# Nanobody design against a DUF4873 domain-containing protein

The target is a DUF4873 domain-containing protein from Pseudonocardia.

Target sequence: MTADDEGYRGPATLVVAGETIDVEVLLDARHEPFDGRLHWSGRVRACRRLGELLGTRGGPAEIRTPGHAAVGTLSEPDPWNRFRITGTGPPPFGLDGPPPPETD

Starting nanobody, numbered sequentially along the chain: QVQLQESGGGLVQAGGSLRLSCAASGSVSGIILYGWYRQAPGKQRELVAHSFIGSSPYYADSVKGRFTISRDNAKNTVYLQMNSLKPEDTAVYYCNAIQLGSGGDLDDYWGQGTQVTVSS

All structures and binding effects here are computed and would need experiments to confirm them.

## 1. Leu106→Phe

Leu106→Phe, in the nanobody's CDR3, makes a much poorer predicted binder. Leucine rests against target Gly72, whereas the variant has no reliable docking position. Glycine leaves the target's backbone exposed, and a rigid ring may fit poorly against it. Leu106 stays.

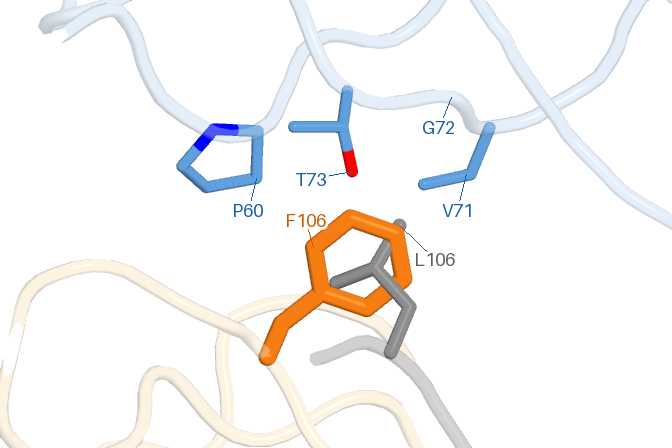
Leu106→Phe near target Val71 and Gly72, with the old side chain gray, the new one orange and target residues blue. These views use one predicted model apiece and draw its polar contacts as dashes; the text goes by what most predictions agree on, which may be fewer bonds.

## 2. Tyr58→Ile

Tyr58→Ile in CDR2 leaves predicted affinity about the same. Isoleucine keeps tyrosine's contacts with target Arg64 and Ala69 but loses its hydrogen bond to the His68 backbone, suggesting that this bond is dispensable. The parent sequence keeps tyrosine.

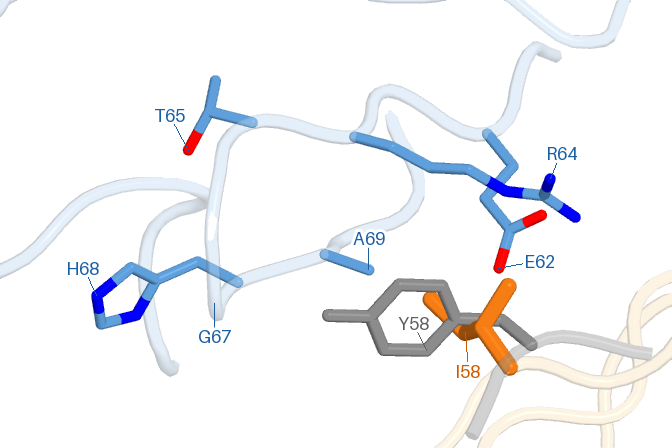
Tyr58→Ile beside target Arg64, His68 and Ala69.

## 3. Asp107→Glu

With Asp107→Glu in CDR3, computed binding is essentially unchanged. Neither acid makes lasting contact with the target, so the extra length appears to offer nothing. The mutation is not kept.

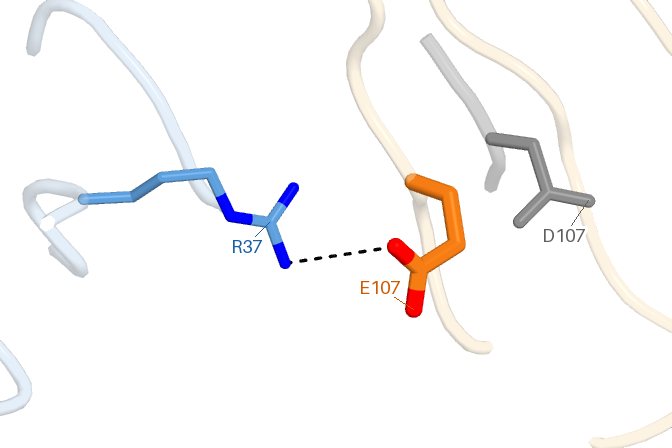
Asp107→Glu with target Arg37.

## 4. Tyr58→Asp

Tyr58→Asp is predicted to destabilize the complex severely and is discarded. The tyrosine ring lies against target Arg64 and Ala69; with aspartate, the nanobody cannot be placed with confidence. An acid might seem a natural partner for arginine, but nonpolar contact probably matters more here.

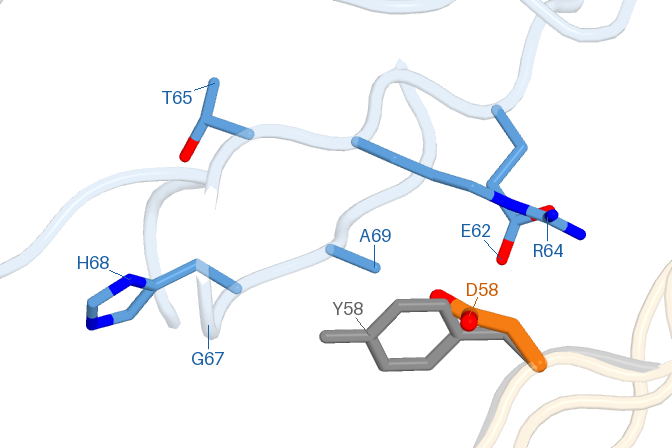
Tyr58→Asp laid onto the parent's pose, near target Arg64, His68 and Ala69.

## 5. Leu33→Ile

Computed binding goes down sharply with Leu33→Ile in CDR1. Leucine touches target Val71, but its isomer yields no dependable complex. Isoleucine branches closer to the backbone, which may crowd this site or disturb the loop. Leucine remains.

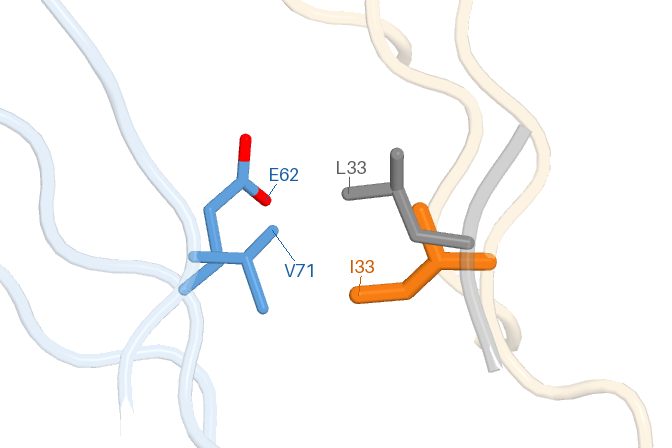
Leu33→Ile near target Glu62 and Val71.

## 6. Gly101→Val

Gly101→Val in CDR3 has no appreciable effect on the modelled interaction. Neither residue engages the target consistently, so the added nonpolar side chain seems to find no partner. Glycine is retained.

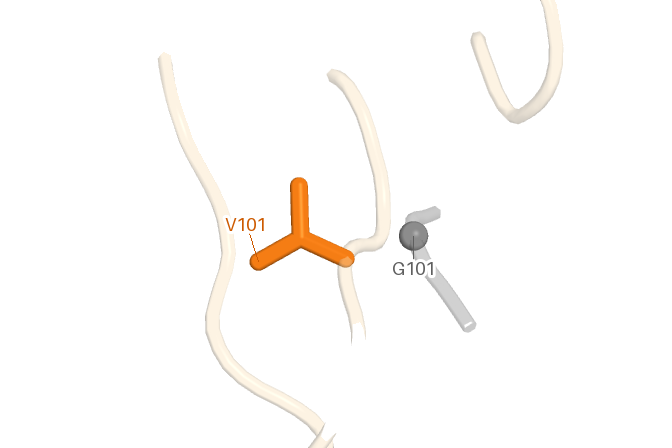
Gly101→Val, with no target residue close enough to draw.

## 7. Ser55→Leu

Predicted affinity is far lower for Ser55→Leu in CDR2. Serine only grazes target Val15, Glu62 and Arg64, yet leucine leaves the binding arrangement uncertain. There may be too little room for a large side chain, and the variant is dropped.

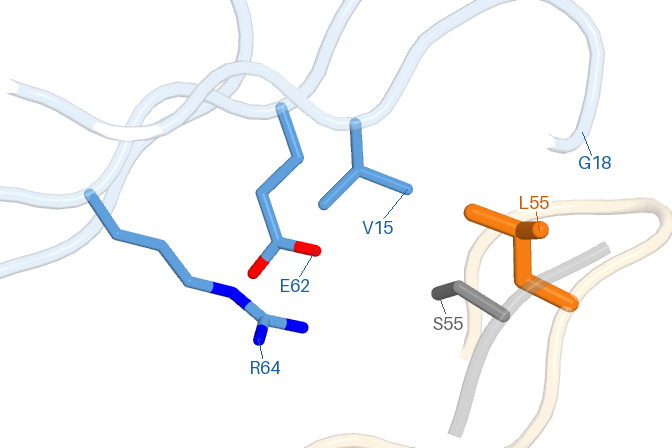
Ser55→Leu beside target Val15, Glu62 and Arg64.

## 8. Tyr58→Glu

The modelled interaction gets much weaker with Tyr58→Glu. No convincing complex replaces the one in which tyrosine meets target Arg64, His68 and Ala69. Both acids fare badly where isoleucine is tolerated, which points to negative charge or lost nonpolar surface as the problem. The parent sequence stands.

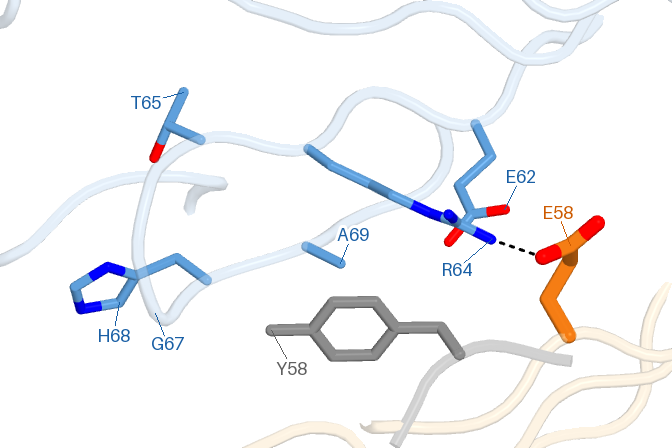
Tyr58→Glu near target Arg64, His68 and Ala69.

## 9. His50→Asp

His50→Asp in CDR2 gives a far poorer predicted binder and is set aside. Histidine hydrogen-bonds to target Glu62 and sits against Ala69 and Ala70, while the variant has no well-defined placement. Aspartate would probably repel Glu62 and cover less of the alanines.

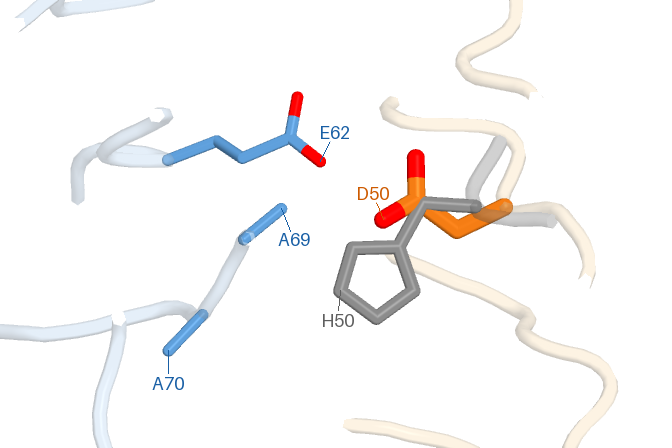
His50→Asp laid onto the parent's pose, near target Glu62, Ala69 and Ala70.

## 10. Ser56→Glu

Ser56→Glu in CDR2 makes little difference to computed binding. Both residues hydrogen-bond to target Arg64 through the nanobody's backbone, so the bond does not need serine's hydroxyl. The new charge gains no salt bridge, and serine stays.

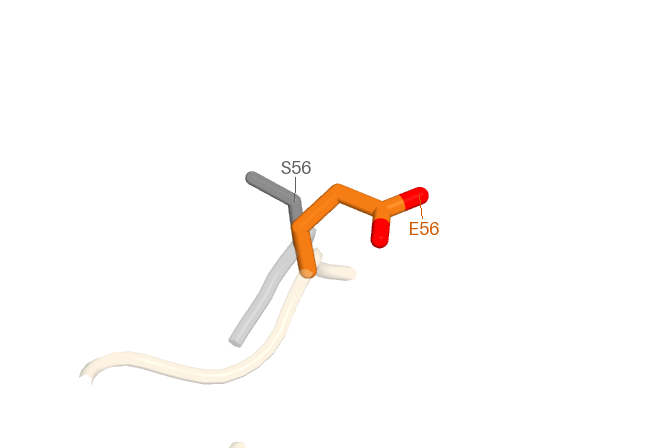
Ser56→Glu, with no target residue near enough to be shown.

## 11. Ile98→Asp

Ile98→Asp in CDR3 is predicted to destabilize the complex. Isoleucine makes a hydrophobic contact with target Val71, and the aspartate variant cannot be docked reliably. Burying a charge against valine is likely to be costly. Ile98 is retained.

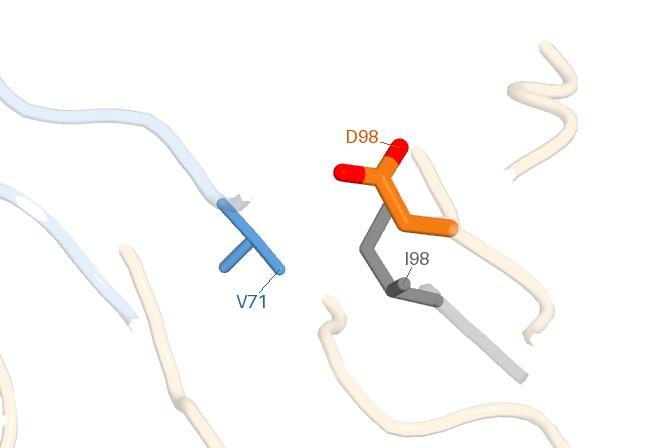
Ile98→Asp beside target Val71.

## 12. Ser55→Ala

Predicted affinity is higher with Ser55→Ala, which becomes the parent sequence. Alanine brushes target Val15, Glu62 and Arg64 just as serine does, so the contacts do not explain the gain. Given the leucine result, this spot may prefer a small side chain with no hydroxyl to satisfy.

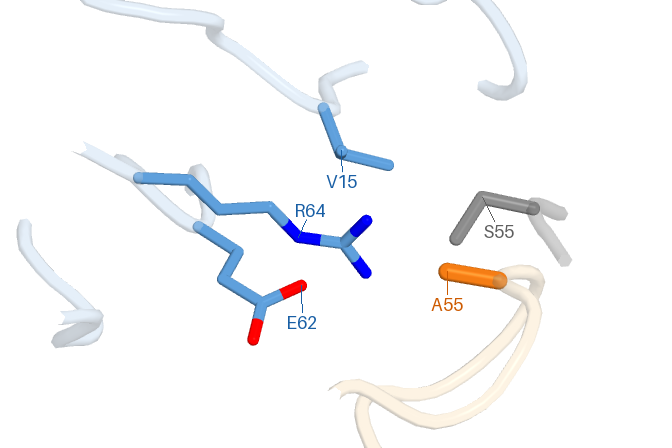
Ser55→Ala beside target Val15, Glu62 and Arg64.

## 13. His50→Tyr

His50→Tyr sends computed binding steeply down. Histidine's fit against target Glu62, Ala69 and Ala70 gives way to an unresolved binding mode. Tyrosine can also donate a hydrogen bond, but is probably too long for this space. With aspartate also disfavored, the site appears to need both histidine's size and its polarity, and His50 stays.

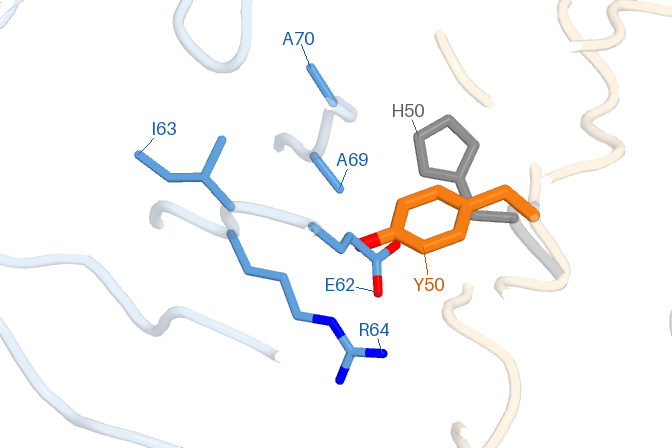
His50→Tyr laid onto the parent's pose, near target Glu62, Ala69 and Ala70.

## 14. Leu106→Trp

The Leu106→Trp variant is a much poorer predicted binder. In the current parent, leucine contacts target Val71 and Gly72; tryptophan produces no trustworthy arrangement. As with phenylalanine, an aromatic ring seems too bulky or rigid for this stretch of strand. Leucine is kept.

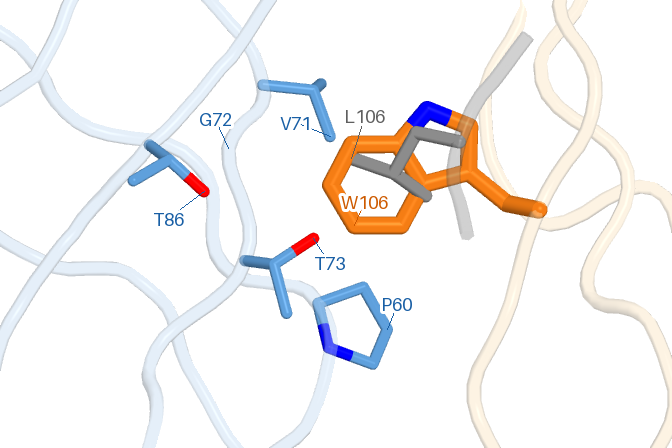
Leu106→Trp near target Pro60, Val71, Gly72 and Thr73.

## 15. Tyr58→Phe

The modelled interaction gets stronger with Tyr58→Phe, and the mutation joins Ala55 in the parent sequence. Removing the hydroxyl ends the hydrogen bond to the target's His68 backbone, but the ring still lies against Arg64, His68 and Ala69 and now touches Gly67. Across the variants at this position, nonpolar coverage appears to count for more than that bond, with a plain ring providing it best.

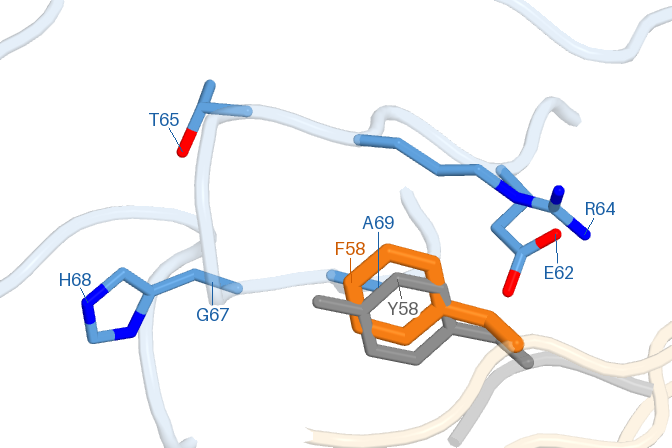
Tyr58→Phe beside target Arg64, Gly67, His68 and Ala69.

## 16. Phe52→Val

Phe52→Val in CDR2 lowers predicted affinity. Phenylalanine spans target Val15, Ala61, Glu62 and Val71, whereas valine reaches only Val15 and Glu62. The nanobody's Leu33 and His50 gain packing against Glu62, but this apparently cannot replace the ring's broad coverage. Phe52 remains.

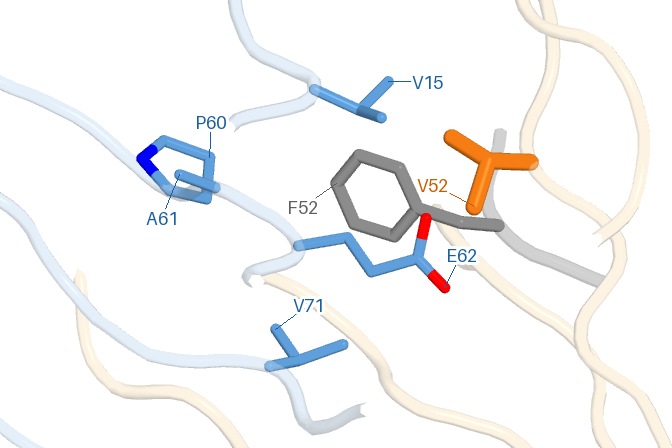
Phe52→Val among target Val15, Ala61, Glu62 and Val71.

## 17. Leu33→Asn

Leu33→Asn is predicted to stabilize the complex and is carried forward with Ala55 and Phe58. Asparagine keeps the contact with target Val71, and the nanobody's His50 now nestles against Glu62 as well as hydrogen-bonding to it. Like leucine and unlike isoleucine, asparagine is unbranched at its first side-chain carbon, so shape may matter more here than hydrophobicity.

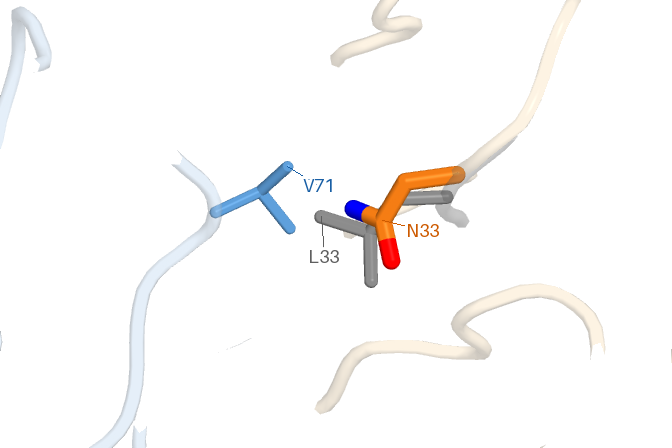
Leu33→Asn beside target Val71.

## 18. Ser56→Thr

Computed binding goes down with Ser56→Thr, so serine is retained. The backbone hydrogen bond to target Arg64 survives. Elsewhere, the nanobody's His50 loses its packing against Glu62, while Leu106 gains contact with Val71. Since the longer glutamate was tolerated in an earlier parent, threonine's branching may be the issue, perhaps by shifting CDR2.

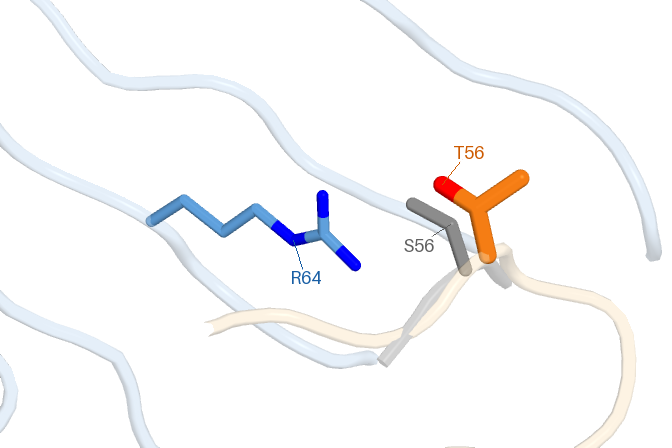
Ser56→Thr near target Arg64.

## 19. Asp108→Asn

Predicted affinity holds roughly level with Asp108→Asn in CDR3. Aspartate forms a salt bridge with target Arg37, whereas asparagine loses it and only skims Thr88. The ion pair seems to contribute little, perhaps because water competes for both charges. The parent sequence keeps aspartate.

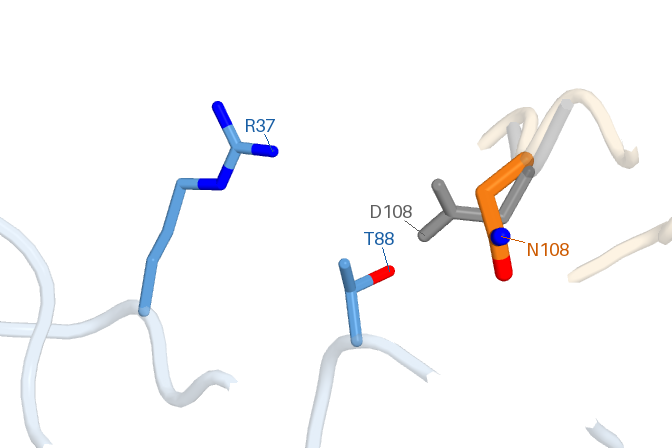
Asp108→Asn near target Arg37 and Thr88.

## The final design

The best design overall carries Leu33→Asn/Ser55→Ala/Tyr58→Phe. It is a far better predicted binder than the starting nanobody, and its interface is modelled with confidence.

Final sequence: QVQLQESGGGLVQAGGSLRLSCAASGSVSGIINYGWYRQAPGKQRELVAHSFIGASPFYADSVKGRFTISRDNAKNTVYLQMNSLKPEDTAVYYCNAIQLGSGGDLDDYWGQGTQVTVSS

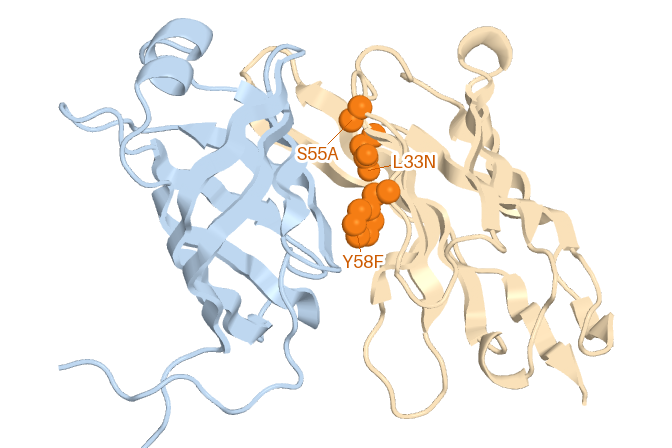
The final complex, with the target pale blue, the nanobody pale orange and the side chains changed by Leu33→Asn/Ser55→Ala/Tyr58→Phe as orange spheres.

## What this target wants from a binder

The predictions favor close, largely nonpolar contact with the target's strands, much of it from CDR2. The nanobody needs a broad side chain at 52, where phenylalanine covers target Val15, Ala61, Glu62 and Val71. A nonpolar ring at 58 best suits target Arg64, His68 and Ala69. Histidine is preferred at 50, where it hydrogen-bonds to target Glu62. Position 55 favors a small alanine, which in the final model rests against target Val15, and serine suits 56, whose backbone bonds to target Arg64.

Around target Val71 and Gly72, the models favor the nanobody's Asn33 together with aliphatic Ile98 and Leu106. Its Ile32 and Leu100 also meet target Pro60, while framework Tyr37 and Leu47 meet Pro90 and Ala69, respectively, though no variant tests these positions.

The predictions argue against acids at binder positions 50, 58 and 98, and against added bulk such as tyrosine at 50, leucine at 55 or aromatics at 106. They also disfavor shrinking Phe52 to valine, and branching next to the backbone at 33 or 56. The mutations tried at 101 and 107 make little computed difference, as does losing the salt bridge from binder Asp108 to target Arg37.